# Designing an antibody against a bacterial DUF1858 protein

Target, a bacterial DUF1858 domain-containing protein: MKKKKIEISLESNIMEIIENYPEAIEVFVEYNLPCVGCSAARYESIKDIVAEFGIDGDELIGKIKEGIN

Starting antibody Fv, heavy and light variable domains: VH: EVKLEESGGGLVQPGGSMKLSCVASGFIFSNRPMNWVRQSPEKGLEWVAEIASKAYGGGTHYAESVKGRFTISRDDSKSSVYLQMNNLRPEDTGIYYCTRLSLAPIFYWGQGTLVTVSA VL: DIVLTQSPASLAVSLGQRATISCRASESLSRFGFSNLNWFQQKPGQPPKLLIYSASRLQSGVPARFSGSGSGTDFSLNIHPMEEDDIAMYFCQQDLDVPPTFGGGTKLEIK

Computed backbone of the complex, before any changes:
Amino acid sequence: MKKKKIEISLESNIMEIIENYPEAIEVFVEYNLPCVGCSAARYESIKDIVAEFGIDGDELIGKIKEGIN
Amino acid sequence: EVKLEESGGGLVQPGGSMKLSCVASGFIFSNRPMNWVRQSPEKGLEWVAEIASKAYGGGTHYAESVKGRFTISRDDSKSSVYLQMNNLRPEDTGIYYCTRLSLAPIFYWGQGTLVTVSA
Amino acid sequence: DIVLTQSPASLAVSLGQRATISCRASESLSRFGFSNLNWFQQKPGQPPKLLIYSASRLQSGVPARFSGSGSGTDFSLNIHPMEEDDIAMYFCQQDLDVPPTFGGGTKLEIK
């Protein structure tokens, strides 16, 4: 079964990233974002969480992409 | 500073209607799902309704006890969420909270507005 | 819907002693290694205030005498030492699935 390819950007949905790239979970944990497994993650983008937590969105995206091959 | 301010509660007879409003500030309202949660001594805290952001389709969900009688809606230009309540019953009595039940630990609750359904 | 069962419904604890409140979920709240259970405190006339999130993580500004533990379906909130300021209702809440659901609450009093 082919893995669904999605773009990783500020507009990317958190749950969709995790479902397609489970390795991203370690990055979210590193940034102290443990609730990414919760129901609310279905309605949150990277843009949304970086704004709430004061995180560098480009840095977060870069680290997620590093874990994906 | 996040603020959620409910209004519109009061006394209403069974079978009546009432519309609750909630004005939000301190966050980007249009990106967030919004919820109503009510509280009564008999039933405790009870989730009532949710409306998704427009980016996620604006879909609505309701507790079974209110389906067909209550309608949640939003107006992003006014940073507001609404709860239209029709055919009210005594068991709908309670304090209604506008809530942002987003990513933990980022939860916000309004002060609540009291709805009393009594003859 | 996920059912949360709190016990006891009421608890009286002497100042300085330990209060323990339990919450049991109808199904596991674990996903991706996180426990999706939160604890709220509510004082009369106020909305709920978050104390603990992800089962054991202390919310900013909450005193260290509050702690949470557990995983899967069984969770506990501990308050030690008990202080007068801790007289309140306490609720567990799950955010694993929609709709989010709440425990029935525990009334905590000074003995």
């Amino acid at each position: 079964m082919k893995k669904k390819k999605i773009e990783i950007s500020l507009e990317s949905n958190i749950m969709e990233i995790i479902e397609n790239y489970p390795e991203a979970i370690e990055v979210f944990v590193e940034y102290n974002l443990p609730c990414v497994g919760c129901s609310a993650a279905r309605y949150e983008s990277i843009k949304d969480i970086v704004a709430e937590f004061g995180i560098d969105g480009d840095e977060l995206i870069g680290k997620i992409k590093e874990g994906i091959n | 500073e996040v603020k959620l301010e409910e209004s519109g509660g009061g006394l209403v007879q069974p079978g009546g209607s009432m519309k609750l409003s909630c004005v939000a500030s301190g966050f980007i309202f249009s990106n967030r799902p919004m919820n109503w949660v009510r509280q009564s001594p008999e039933k405790g805290l009870e989730w009532v309704a949710e409306i998704a952001s427009k980016a996620y389709g604006g879909g609505t969900h309701y507790a079974e006890s209110v389906k067909g009688r209550f309608t949640i809606s939003r107006d992003d230009s006014k940073s507001s969420v609404y709860l239209q309540m029709n055919n009210l019953r005594p068991e709908d009595t309670g304090i209604y909270y506008c809530t942002r039940l987003s990513l933990a630990p980022i939860f916000y609750w309004g002060q609540g507005t009291l709805v009393t359904v009594s003859a | 819907d996920i059912v949360l069962t709190q016990s006891p419904a009421s608890l009286a604890v002497s100042l300085g002693q330990r209060a323990t409140i339990s919450c049991r979920a109808s199904e596991s709240l674990s996903r991706f290694g996180f426990s999706n259970l939160n604890w709220f405190q509510q004082k009369p006339g106020q909305p709920p205030k978050l104390l603990i999130y992800s089962a054991s993580r202390l919310q900013s500004g909450v005193p260290a005498r509050f702690s949470g533990s557990g995983s899967g379906t069984d969770f506990s909130l501990n308050i030690h030492p008990m202080e007068e300021d801790d007289i309140a209702m306490y609720f567990c809440q799950q955010d694993l699935d929609v709709p989010p659901t709440f425990g029935g609450g525990t009334k905590l009093e000074i003995k």

The site was largely helical. The starting light chain lay over target I18, I25, V29 and the P34–S39 stretch, while the heavy chain met target Y43, I49, F53 and the acidic E44, D48 and E52. Numbering is sequential along each chain.

All structures and binding outcomes here were computed, and none was measured. Each candidate was compared with the baseline, the best design up to that point.

## Candidate 1

The predicted effect of heavy S53→P on affinity was beneficial. The serine had made no steady contact, whereas proline packed against target Y43, joining heavy P33, A52 and Y56 around that ring. The added nonpolar contact probably helped, and this became the baseline.

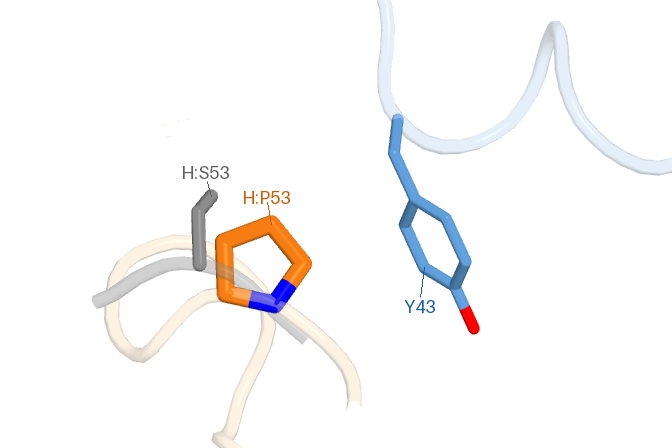
Heavy S53→P beside target Y43, with the old side chain gray, the new one orange and the target blue. In every panel, a dashed line is a polar contact in that particular model; some don't hold up in repeat predictions, and the text doesn't count them.

## Candidate 2

Light N36→Q left predicted binding about unchanged. Asparagine had only grazed target G37 and C38. The longer glutamine packed on both and hydrogen-bonded to the backbone of target P34, but these contacts brought no clear benefit. The baseline stayed.

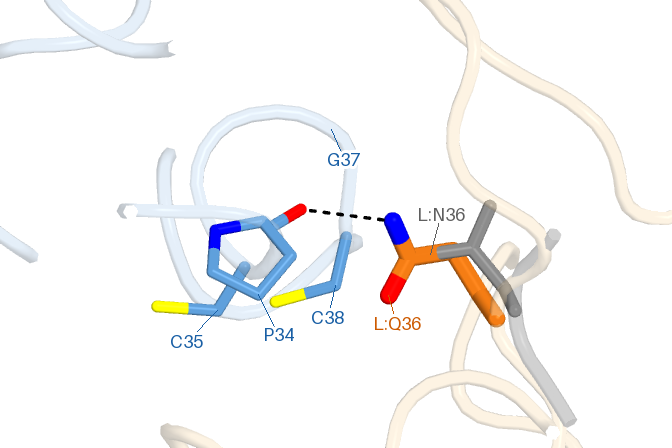
Light N36→Q with target P34, C35, G37 and C38.

## Candidate 3

Our model estimated that heavy R32→K, L101→F and S102→G with light R57→N made little difference to binding. Heavy K32 kept arginine's salt bridge to target D48 but lost the one to E44, which heavy R100 picked up, perhaps compensating. Heavy positions 101 and 102 remained marginal, and light N57 gave up contacts with target N32 and P34. None of the changes was kept.

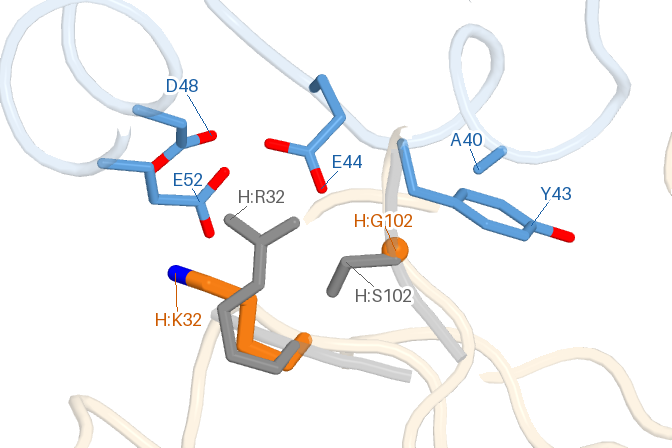
Heavy R32→K and S102→G with target A40, Y43, E44, D48 and E52.

## Candidate 4

With heavy P33→I and P53→D plus light F34→S and R57→S, predicted binding worsened sharply. Both heavy prolines had packed on target Y43, light F34 on target V29 and P34, and light R57 on target P34. The candidate could not be placed reliably, so its contacts were unknown. Lost nonpolar packing was a plausible cause, though no single change could be blamed. The baseline stayed.

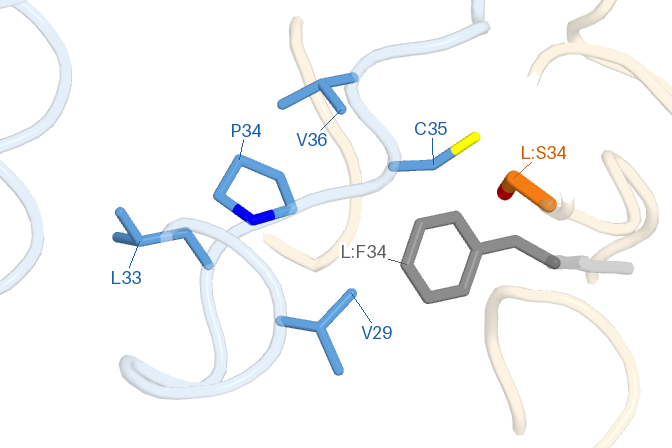
Light F34→S with target V29 and L33 through V36.

## Candidate 5

Heavy A52→R seemed, in the prediction, to diminish affinity. Arginine kept alanine's packing on target Y43 and added a hydrogen bond to it. Elsewhere, however, light R31 came close to the like-charged target R42, and heavy I106 lost contact with target E52. The bulkier residue may have disturbed the wider fit, and it was dropped.

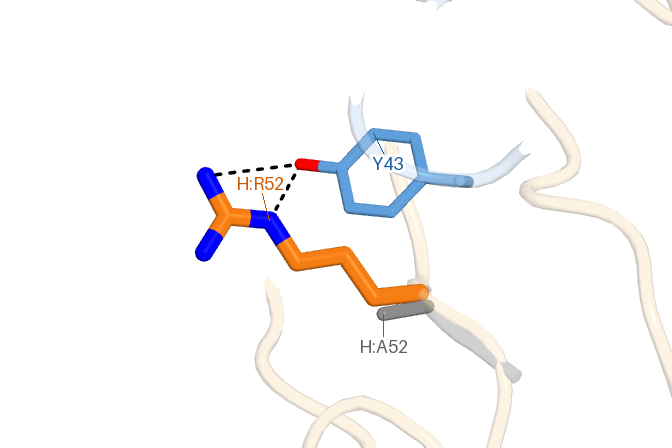
Heavy A52→R beside target Y43.

## Candidate 6

Next to the baseline, the variant with heavy I106→K and light F32→Y, N36→Q and R57→H was predicted to bind better. Heavy K106 still packed on target E52 and F53 and added a hydrogen bond to the E52 backbone; its positive charge may also have suited this acidic region. Light Y32 kept phenylalanine's contacts with target I18, I25 and G37 and reached V36.

Light Q36 again bonded to the target P34 backbone, while light H57 only brushed target N32, where arginine had made a hydrogen bond. Light Q36 alone had been neutral, so the gain probably needed at least one of the other changes. All four were carried forward.

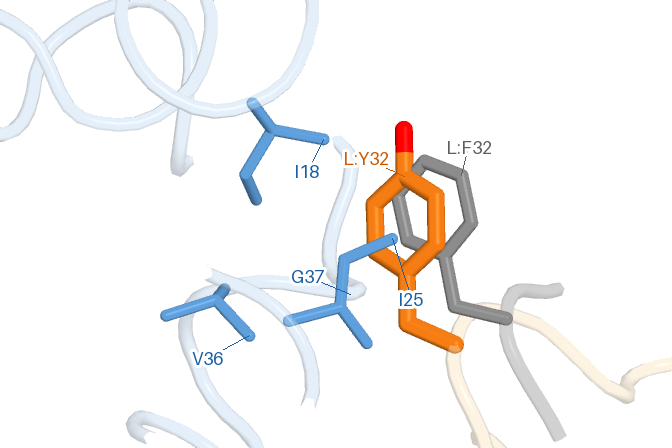
Light F32→Y with target I18, I25, V36 and G37.

## Candidate 7

For heavy P33→M and Y56→I with light F34→M and Y53→H, the expected effect on affinity was strongly detrimental. The pose shifted. Both new heavy residues still packed on target Y43, but I56 lacked tyrosine's hydrogen bond to target N13. Light H53 retained contact with target P34. Light M34 merely skimmed target I25 and P34, where phenylalanine had covered V29, L33, P34 and V36. Losing that broad ring may have contributed, and the set was discarded.

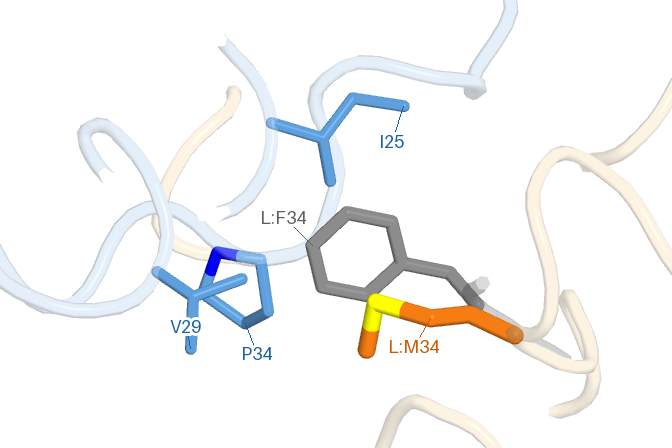
Light F34→M with target I25, V29 and P34, the old binder overlaid on the new pose.

## Candidate 8

Light S54→G was predicted to weaken binding. Serine had touched target P34 only lightly, and glycine made no steady contact. Farther away, heavy N31, R32 and L103 lost hydrogen bonds to the target. Glycine's flexibility might have unsettled the fit, but the small local loss explained little. Serine stayed.

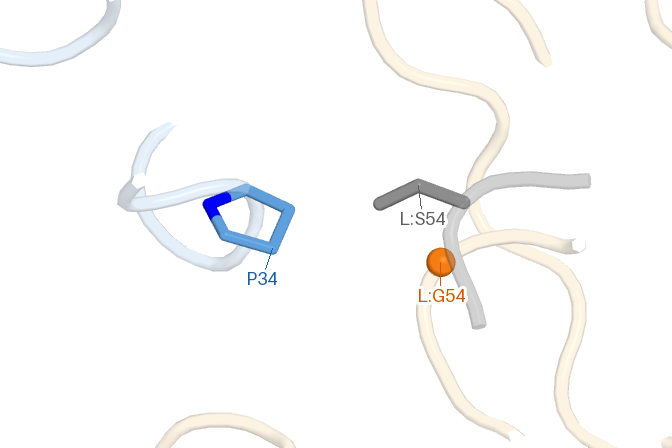
Light S54→G beside target P34.

## Candidate 9

Our model estimated that light F34→Y boosted binding. The ring still packed on target V29 and P34, traded L33 and V36 for I25 and E26, and hydrogen-bonded to E26. Neighboring light Y32 also reached target P22. Tyrosine probably suited this spot because its ring could cover nonpolar surface while its hydroxyl met the adjacent acid. This became the baseline.

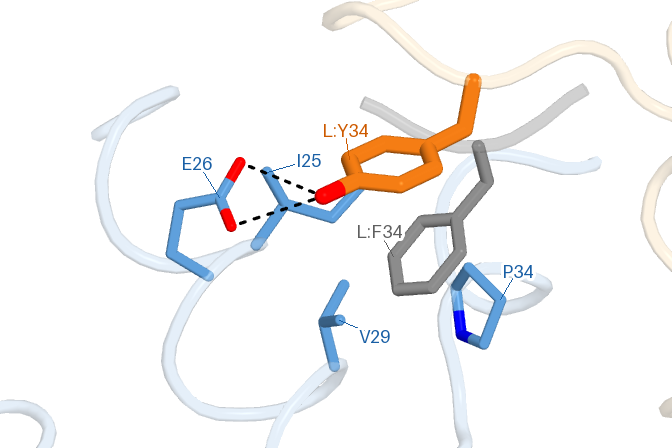
Light F34→Y with target I25, E26, V29 and P34, the old binder overlaid on the new pose.

## Candidate 10

With heavy P105→V and K106→A plus light Y32→V and Y34→F, computed binding fell steeply. Heavy V105 lost proline's packing on target F53, and heavy A106 no longer reached target E52 or F53. Light V32 kept target I18 and P22 but lost I25 and G37. Light F34 packed only on target I25, without the bond to E26. These losses probably added up, though their shares could not be separated. The baseline stayed.

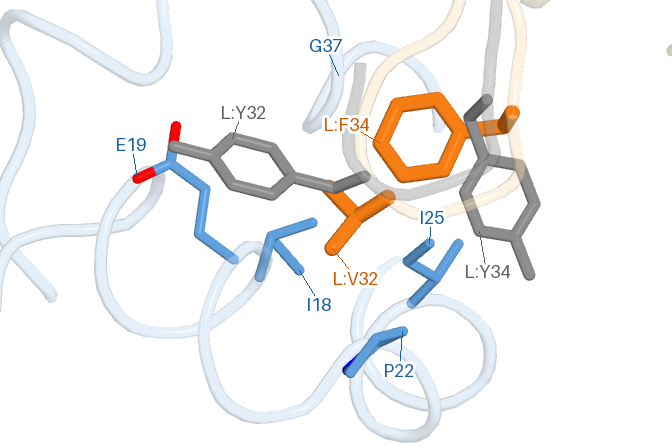
Light Y32→V and Y34→F with target I18, E19, P22, I25 and G37, the old binder overlaid on the new pose.

## Candidate 11

Heavy S102→R appeared to lower predicted affinity. Serine had lightly touched target A40 and E44, while arginine brushed only A40 and formed no salt bridge despite the nearby acids. The contacts offered no clear reason for the decline, and the change was dropped.

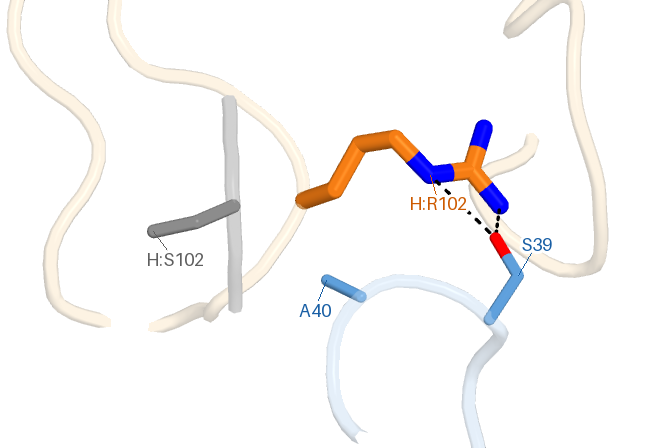
Heavy S102→R with target S39 and A40, the old binder overlaid on the new pose.

## Candidate 12

Compared with the baseline, the heavy L101→I variant was predicted to bind better. Both side chains made only glancing contact with target A40. Elsewhere, heavy R32 gained packing on target D48 and E52, and heavy E50 on target Y43. Isoleucine branches closer to the backbone and may have acted indirectly by adjusting the loop's shape. It was carried forward.

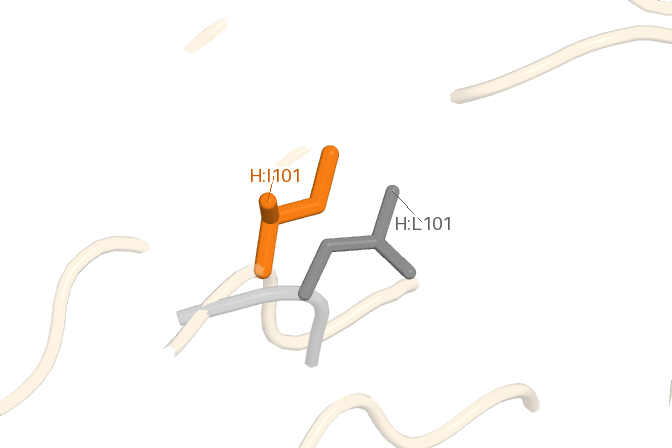
Heavy L101→I, with no target residue close enough to be drawn.

## Candidate 13

The predicted effect of light D95→L on affinity was severely detrimental. Leucine preserved aspartate's packing on target C38 and its backbone hydrogen bonds to target S39, so the local contacts did not explain the result. Heavy R32, E50 and L103 lost packing on target E52, Y43 and F53, respectively, hinting that aspartate supported the wider arrangement. It was retained.

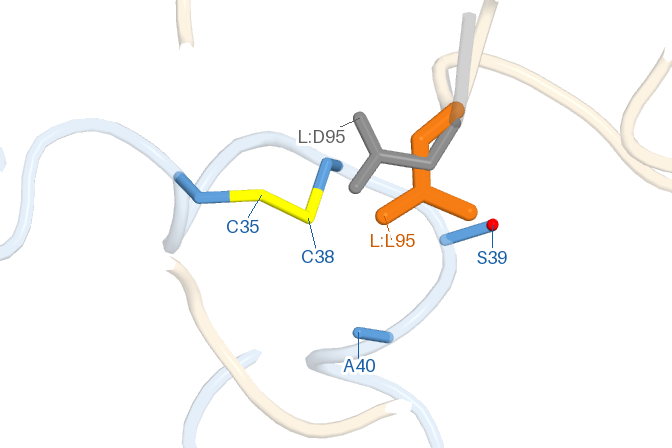
Light D95→L with target C35, C38, S39 and A40.

## Candidate 14

Heavy I101→Q and S102→I with light Q36→W and Y53→T were expected to weaken binding greatly. The new heavy residues gained packing, Q101 on target A40 and I102 on target E52 and F53. Light W36 spread over target P34, C35, G37 and C38 but lost glutamine's bond to the P34 backbone. Light T53 lost tyrosine's bond to the target N32 backbone and most of its contact with C35. The added packing may not have repaid those losses. None of the changes was kept.

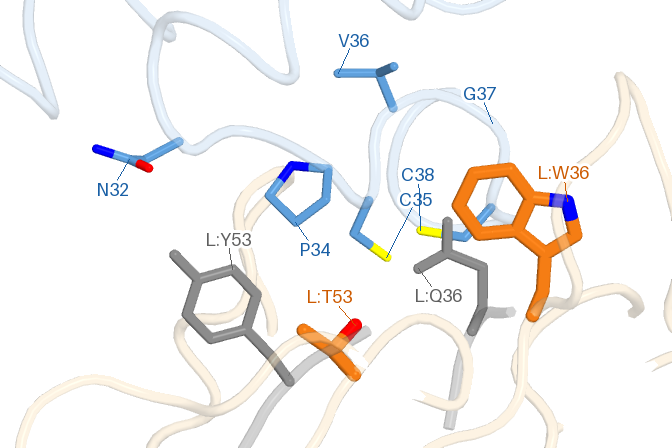
Light Q36→W and Y53→T with target N32 and P34 through C38.

## Candidate 15

Our model estimated that light S54→W greatly diminished binding. In this baseline, serine packed on target P34 and hydrogen-bonded to the C35 backbone. Tryptophan packed on target V29 and P34 but lost that bond, and heavy R32 and E50 lost packing too. Since glycine had also fared worse, the position probably favored a small polar side chain. Serine stayed.

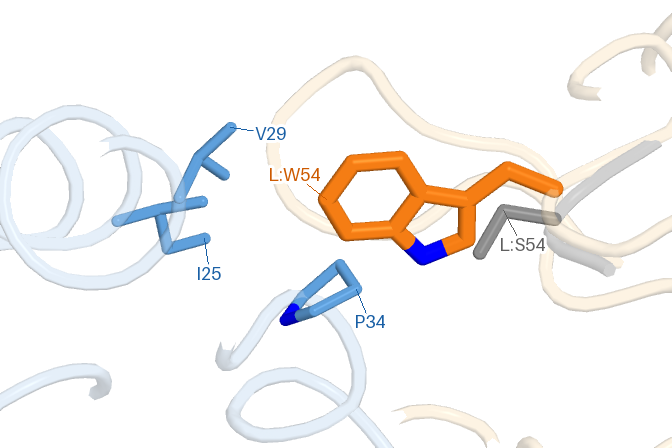
Light S54→W with target I25, V29 and P34, the old binder overlaid on the new pose.

## The final design

Candidate 12 was the best overall, with a confidently modelled interface and much better predicted binding than the start. It carried heavy S53→P, L101→I and I106→K, and light F32→Y, F34→Y, N36→Q and R57→H.

Final sequences: VH: EVKLEESGGGLVQPGGSMKLSCVASGFIFSNRPMNWVRQSPEKGLEWVAEIAPKAYGGGTHYAESVKGRFTISRDDSKSSVYLQMNNLRPEDTGIYYCTRISLAPKFYWGQGTLVTVSA VL: DIVLTQSPASLAVSLGQRATISCRASESLSRYGYSQLNWFQQKPGQPPKLLIYSASHLQSGVPARFSGSGSGTDFSLNIHPMEEDDIAMYFCQQDLDVPPTFGGGTKLEIK

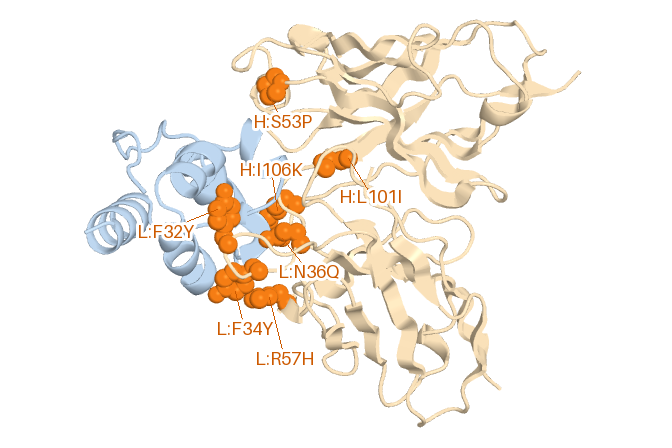
The final complex, with the target pale blue, the binder pale orange and the side chains that differ from the start as orange spheres.

## What this target wants

On the light chain, the predictions favored aromatic rings at 32 and 34 over the target's I18–P34 surface, especially a tyrosine at 34 able to bond to target E26. They also favored keeping light S54 and D95. Light Q36, Y53, S54, D95 and L96 hydrogen-bonded to the target's N32–S39 stretch, largely through its backbone.

On the heavy chain, the predictions favored compact P33, A52 and P53 around target Y43, alongside E50 and Y56. Heavy R32, R100 and K106 brought positive charge to the acidic patch, L103 and P105 covered target C35 and F53, and isoleucine was preferred to leucine at heavy 101. Many of these residues were never varied alone, so their individual importance remained uncertain.

The predictions argued against arginine at heavy 52 or 102, glycine or tryptophan at light 54, and leucine at light 95. Combinations that removed the aromatic ring at light 32 or 34 also fared poorly. Extra contact alone did not reliably improve predicted binding.